# Sequence variants of a 63-residue minibinder against a DUF6916 domain-containing protein

The target is the DUF6916 domain-containing protein from Chloroflexota.

Target sequence: MTSLDKLQSADFLPCINQTFRIQLNGSGSVDLELVNVTEADSMRRPERAAPAARQPFSLHFLGPVSSQYLAQHIYRLEHAQLGAFDLFIVPLGPEAGRMRYEAIFA

Starting binder sequence: QLRPPEGFEHTRIMLARLPDGRPGAARVRTYLENGRVVEEVLEYIDEDDLTDEILRQIANRLQ

In silico complex, binder last:
């Protein structure tokens, strides 16, 4: 069972600039800030037909200032409003000492 | 798992337009070279194949 089947880009848009916490087993937590939600295609163009049930989208997170980063893996994220869910998180490379991360929903 | 930044390298799928302008994704190799992030497109993925390719990537990383 995964609640990810029911989460859409619209559920994450209000959460931009909010913290998602990852608990590391036995050794504390890492806070990620959601900084962007990107949809694969624009639904606002007038010539487009009705969209499919769910368009692919991506989430971008910014990690803490740290010399370490989360390796590409599945992590349990916790958010005050959305609750807990598992995401496959991919590091994108550092930006000003903070690792950027991506998760894709398709 | 926390990792130090040195030795950073992986392959990822990112949403991207295909060369012909259609929506899709790219498989990208990302690594550090002389302290800079370098990204190399390895292949493009049609939107119709995206879910299967993401699932394959996850399965490969969990082995």

Every structure and outcome below is a model's computed view of the interface, not a laboratory measurement.

1. The first variant combines R12E, T51V, R61A and L62N, and its predicted affinity is lower than that of the starting design, which remains the running best. Arg12 lies in the binder's first strand, and the other three positions are in loops. The model settles on no reliable placement for either binder, so contacts cannot explain the loss. Two of the mutations remove positive charge, but their separate effects are unknown.

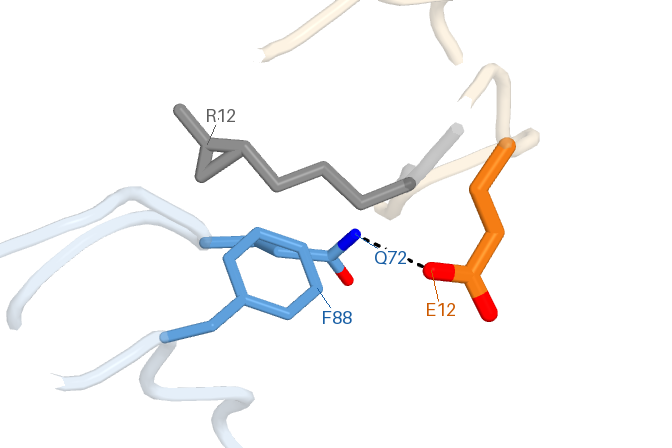
Close-up of R12E, with the old side chain in gray, the new one in orange and target residues Gln72 and Phe88 in blue; the old binder is laid onto the new pose. Only one of the repeated predictions is pictured each time, with dashes for its possible hydrogen bonds; the discussion ignores those that don't recur across predictions.

2. I13M, L15Y, V37Y and E47L are made together in the starting design, and the result is less likely to bind, by the model. Positions 13 and 15 are in the first strand, 37 is in the third, and 47 is in a loop. The binding pose is uncertain before and after, leaving no contacts to compare. Two aliphatic side chains become larger, polar-edged tyrosines, which may suit their surroundings less well. The starting design stays in place.

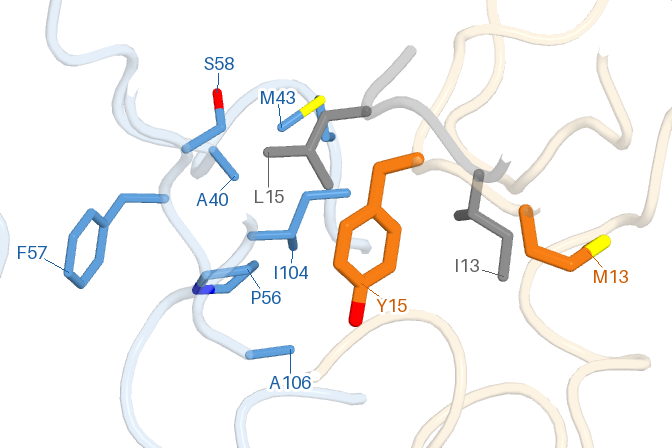
Close-up of L15Y and I13M near target residues Ala40, Met43, Pro56, Phe57, Ser58, Ile104 and Ala106.

3. With M14D, E39R and E47P, the variant ranks lower than the starting design, which is retained. Met14 and Glu39 are strand residues, while Glu47 is in a loop. Again neither binder has a dependable pose. M14D replaces a nonpolar side chain with a charged one, a change that could be costly if the position is buried, but the grouped mutations leave this untested.

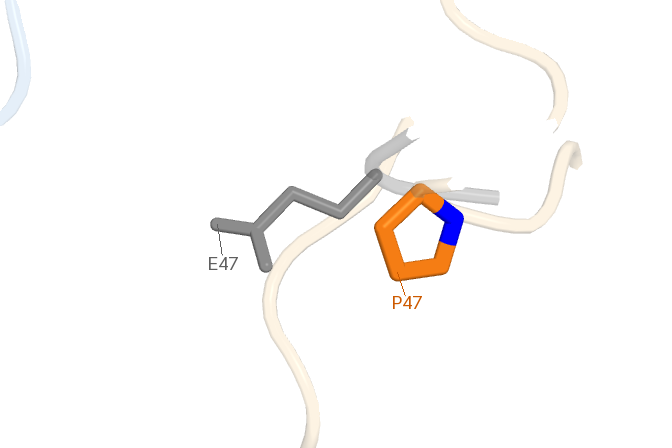
Close-up of E47P, with the old binder laid onto the new pose and no target residue close enough to be drawn.

4. The next set is E47K, L50K, I54V and R61K, and the model gives it a predicted loss against the starting design, which is not replaced. Ile54 is in the first helix; the other positions are in loops. No trustworthy contacts are available on either side of the comparison. Lysines at 47 and 50 add positive charge, perhaps unhelpful beside a target surface that contains several arginines.

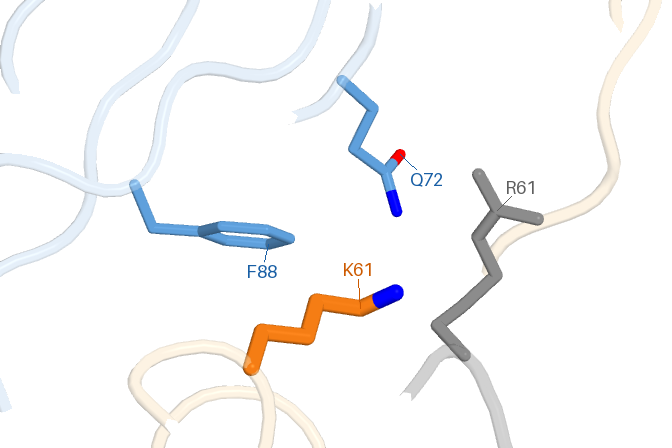
Close-up of R61K near target residues Gln72 and Phe88, with the old binder laid onto the new pose.

5. T30Y, E47Y, L50D and I58Y leave predicted affinity essentially unchanged, and the starting design is kept. Thr30 is in the second strand, positions 47 and 50 are in loops, and Ile58 is in the helix. The pose remains unresolved, so the contacts do not show whether the four mutations are individually neutral or offset one another.

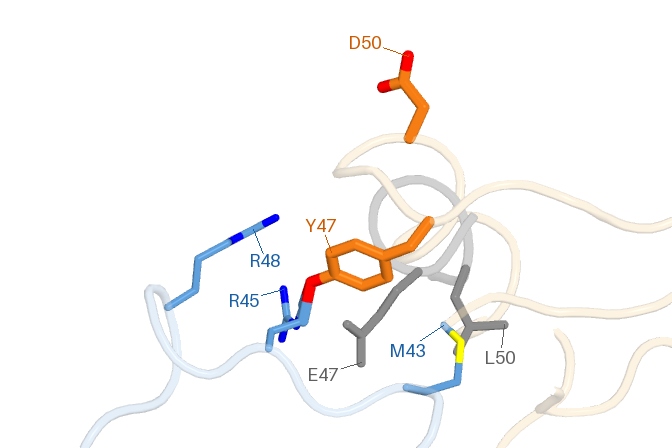
Close-up of E47Y and L50D near target residues Met43, Arg45 and Arg48, with the old binder laid onto the new pose.

6. A variant carrying L2Q, R12M, E47S and R61K ranks lower than the starting design, which continues as the running best. Leu2 is near the binder's N-terminus, in a loop, and Arg12 is in the first strand. There is still no reliable pose from which to read contacts. L2Q gives up a nonpolar side chain for a polar one, a plausible but unisolated contributor to the loss.

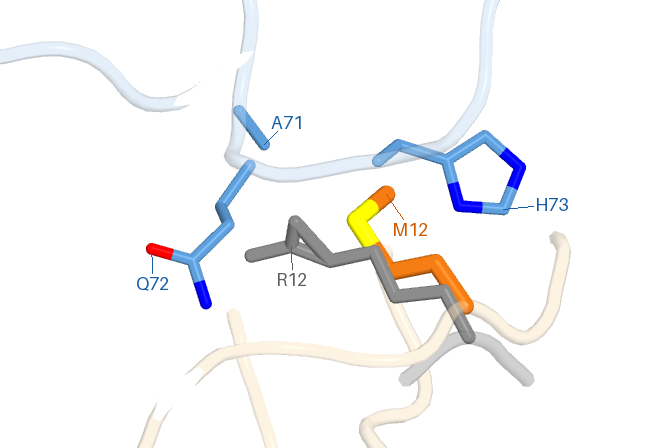
Close-up of R12M near target residues Ala71, Gln72 and His73, with the old binder laid onto the new pose.

7. I54V is tested alone, and the model sees no meaningful difference in binding. The starting design is therefore retained. Position 54 is in the helix, and its relation to the target is unresolved in both binders. Isoleucine and valine are both branched and nonpolar, differing modestly in size, which is consistent with the flat result.

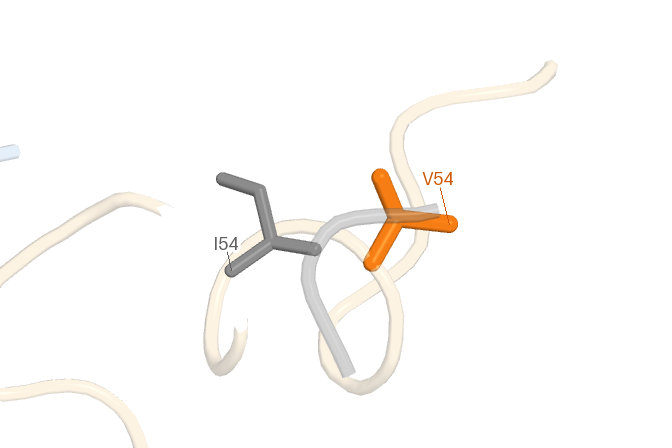
Close-up of I54V, with the old binder laid onto the new pose and no target residue close enough to be drawn.

8. Combining R3S, L15P and R61S gives a binder that is less likely to bind, by the model, so the starting design remains the basis for the next change. Arg3 and Arg61 are loop residues; Leu15 is in a strand. No dependable contacts appear in either binder. Proline lacks the backbone N–H used in strand pairing, so L15P may disturb the fold, although its effect is not separated from the others.

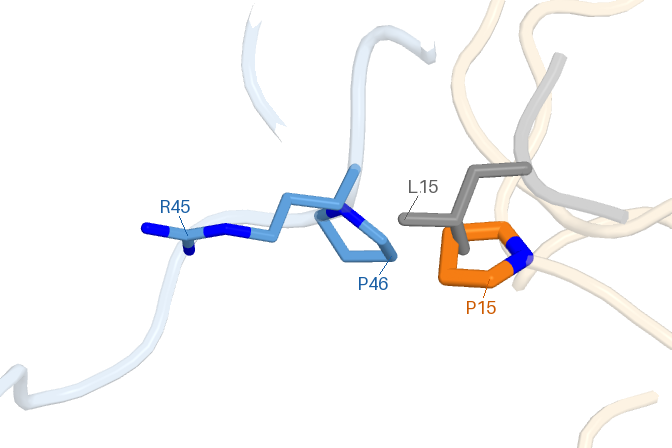
Close-up of L15P near target residues Arg45 and Pro46, with the old binder laid onto the new pose.

9. P5I, made alone, brings a predicted gain and becomes the new running best. Pro5, in the N-terminal loop, has no reliably placed contacts in the starting design. Ile5 forms a backbone-to-backbone hydrogen bond with target Ser67 and lies against Ser67, Gln68, Tyr69 and Pro94. Unlike proline, isoleucine has a backbone N–H and a flexible nonpolar side chain, which may help it settle here.

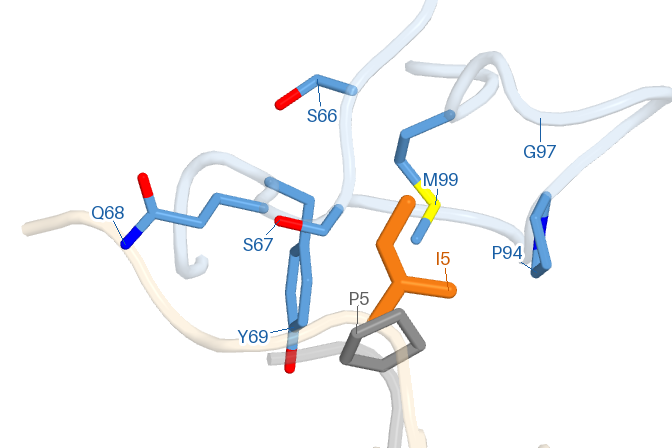
Close-up of P5I near target residues Ser66, Ser67, Gln68, Tyr69, Pro94, Gly97 and Met99.

10. R3W, F8V and L62V are added to the P5I design, and predicted affinity is much lower; the P5I design is kept. Beforehand, Arg3 shares a backbone-to-backbone hydrogen bond with target Tyr69 and contacts Tyr69 and Ala71. Phe8 packs against Tyr69, Pro91, Leu92, Gly93 and Met99, while Leu62 contacts Arg54 and Ala106 and pairs with Ala106 through the backbone. Afterwards the pose is no longer reliable. Valine at position 8 offers far less surface than phenylalanine, a likely but unisolated weakness.

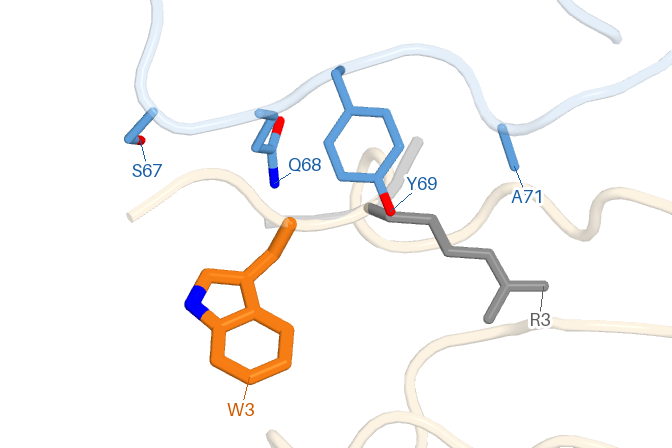
Close-up of R3W near target residues Ser67, Gln68, Tyr69 and Ala71.

11. P4F, L50V and Q57F together rank level with the running best, which stays unchanged. Phe4 gains packing on target Gln68, and Phe57, in the helix, packs on Gln72 and Phe88. Position 50 has no steady contact before or after. The binder shifts, however, and Ile5 loses its packing on Tyr69 and Pro94. The new aromatic contacts may simply be offset by such losses.

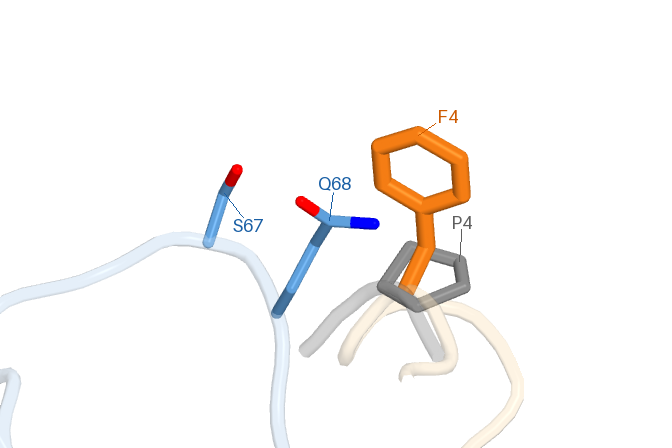
Close-up of P4F near target residues Ser67 and Gln68.

12. H10F alone ranks lower than the P5I design, which is retained. His10, in the first strand, makes a side-chain hydrogen bond to target Gln72 and packs on Gln72 and Pro91. With Phe10, the model loses its reliable pose. Phenylalanine is larger and cannot hydrogen-bond through its side chain, so it may fit this partly polar spot poorly.

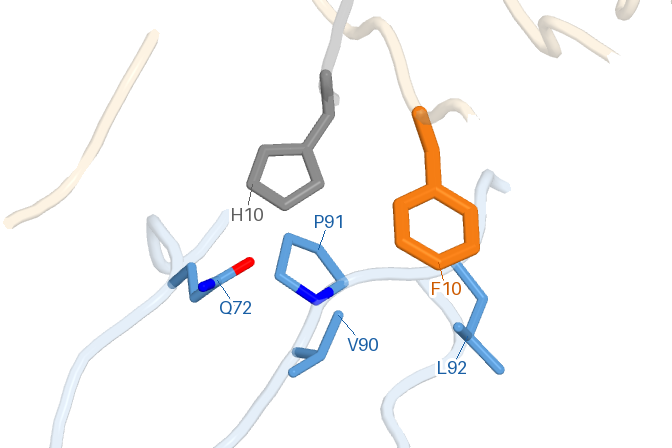
Close-up of H10F near target residues Gln72, Val90, Pro91 and Leu92.

13. H10S, again a single mutation, leaves the prediction about where it was, and the P5I design remains the running best. Ser10 has only slight contact with target Gln72, Val90 and Pro91, so histidine's hydrogen bond is lost. A backbone pairing between binder Asn60 and target Ala106 also disappears. Serine is small and polar, which may explain why it is tolerated where phenylalanine is not.

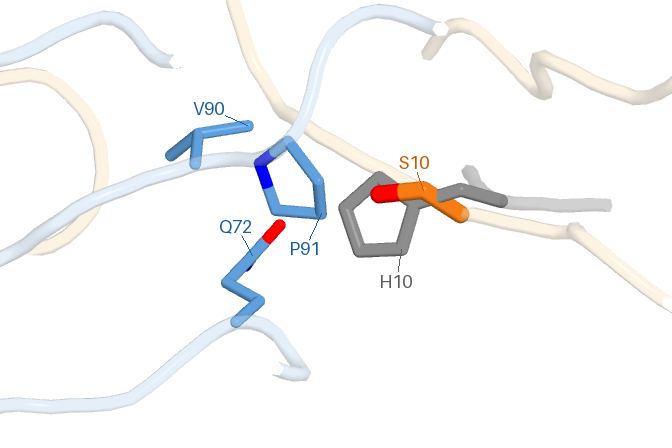
Close-up of H10S near target residues Gln72, Val90 and Pro91.

14. R3P, E9S, H10S and L15M are introduced together, and this variant ranks higher, replacing the P5I design as the running best. Pro3 keeps the backbone pairing with target Tyr69 but loses contact with Ala71. Ser9 touches Tyr69 lightly, while the side chain of Ser10 hydrogen-bonds to the backbone of Pro91. Met15 has no steady target contact. Backbone hydrogen bonds also appear from Leu2 to Gln68 and from Thr11 to Gln72, while Asn60 loses its pairing with Ala106. Because H10S alone is neutral, the gain probably depends on its partners or on the combination.

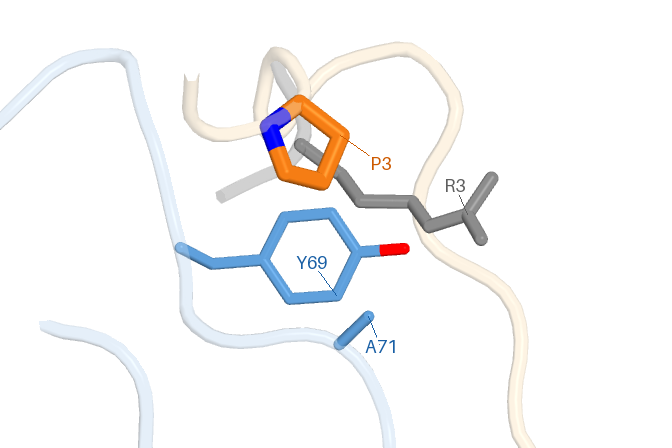
Close-up of R3P near target residues Tyr69 and Ala71.

15. I54D, R56E and R61S are added next, and the combination is much more likely to bind, by the model; it becomes the running best. Positions 54 and 56, both in the helix, have no steady target contact before or after. Arg61 only grazes target Arg54 and Ala106, whereas Ser61 hydrogen-bonds to Glu102. The pose also shifts, bringing Leu55 against Pro46 and Arg48, and Ile58 against Pro46. Replacing Arg61 removes a positive charge near Arg54, which may help, but the large gain belongs to the set.

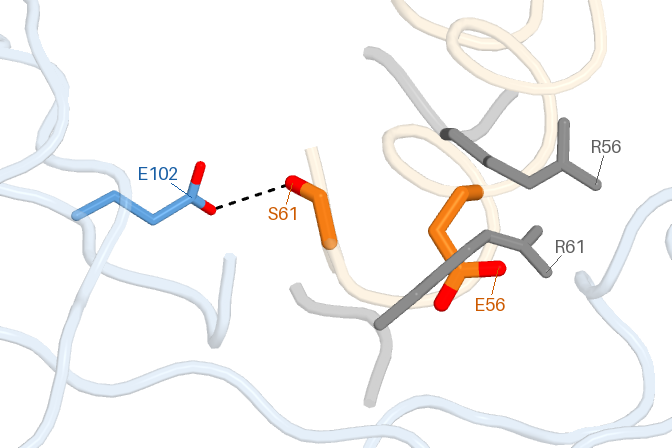
Close-up of R61S and R56E near target residue Glu102, with the old binder laid onto the new pose.

16. E6P, E47N, L50G and A59V produce a large predicted loss, and the preceding design is kept. Before the change, Glu6 lightly touches target Ser67, Glu47 touches Arg48, and the backbone of Leu50 hydrogen-bonds to Arg48. Ala59 sits close to Ala40, Arg45, Pro46 and Pro56. None of these contacts can be placed reliably afterwards. Valine is bulkier than alanine and may crowd the helix's contact face, though the other mutations could be equally responsible.

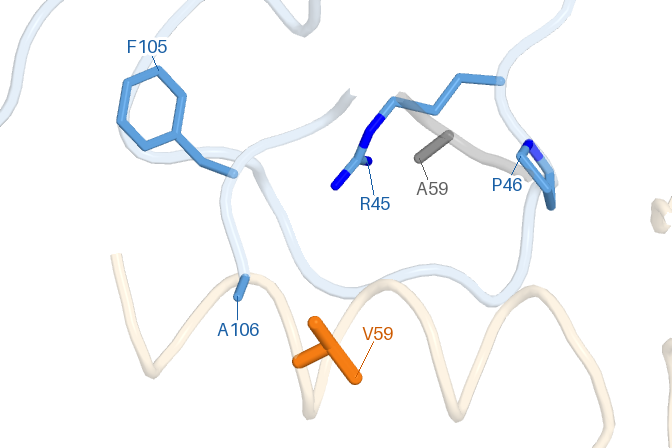
Close-up of A59V near target residues Arg45, Pro46, Phe105 and Ala106, with the variant laid onto the earlier design's pose.

The overall best is the design from variant 15, which carries P5I, R3P, E9S, H10S, L15M, I54D, R56E and R61S. It ranks far higher than the starting design and has a confident predicted interface.

Final binder sequence: QLPPIEGFSSTRIMMARLPDGRPGAARVRTYLENGRVVEEVLEYIDEDDLTDEDLEQIANSLQ

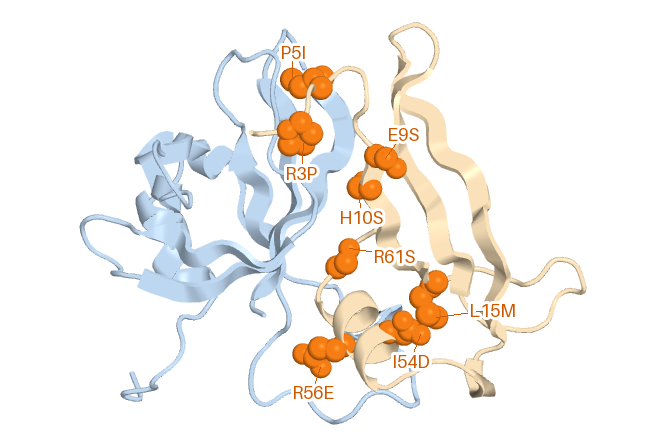
The whole final complex, with the target in pale blue, the binder in pale orange and the side chains that differ from the start as orange spheres.

**What this target wants from a binder**

The predictions favor a nonpolar N-terminal segment that also pairs through its backbone. Ile5 is the clearest case, since P5I improves the ranking alone; it meets target Ser67, Gln68, Tyr69, Pro94 and Met99. Phe8 fills the neighboring surface around Tyr69, Pro91, Leu92, Gly93 and Met99, and a large aromatic looks worth keeping there, although F8V is tested only in company. Leu2 and Pro3 add contacts with Gln68 and Tyr69.

At position 10, a small polar side chain is favored over a bulky nonpolar one: serine is neutral alone and part of a successful set, while phenylalanine ranks lower.

Along the helix, Leu55 and Ile58 supply nonpolar contact near Pro46, and Ala59 may need to stay small. Aspartate at 54 and glutamate at 56 belong to the most favorable set without touching the target, so their roles remain open. At the C-terminal end, Ser61 reaches Glu102, and Leu62 packs on Thr38 and Ala40. Serine at 61 also appears in a losing set, so its value may depend on context.

The predictions advise caution with proline at 15, glycine at 50, and changes to Phe8 or Leu62, all seen only in losing combinations.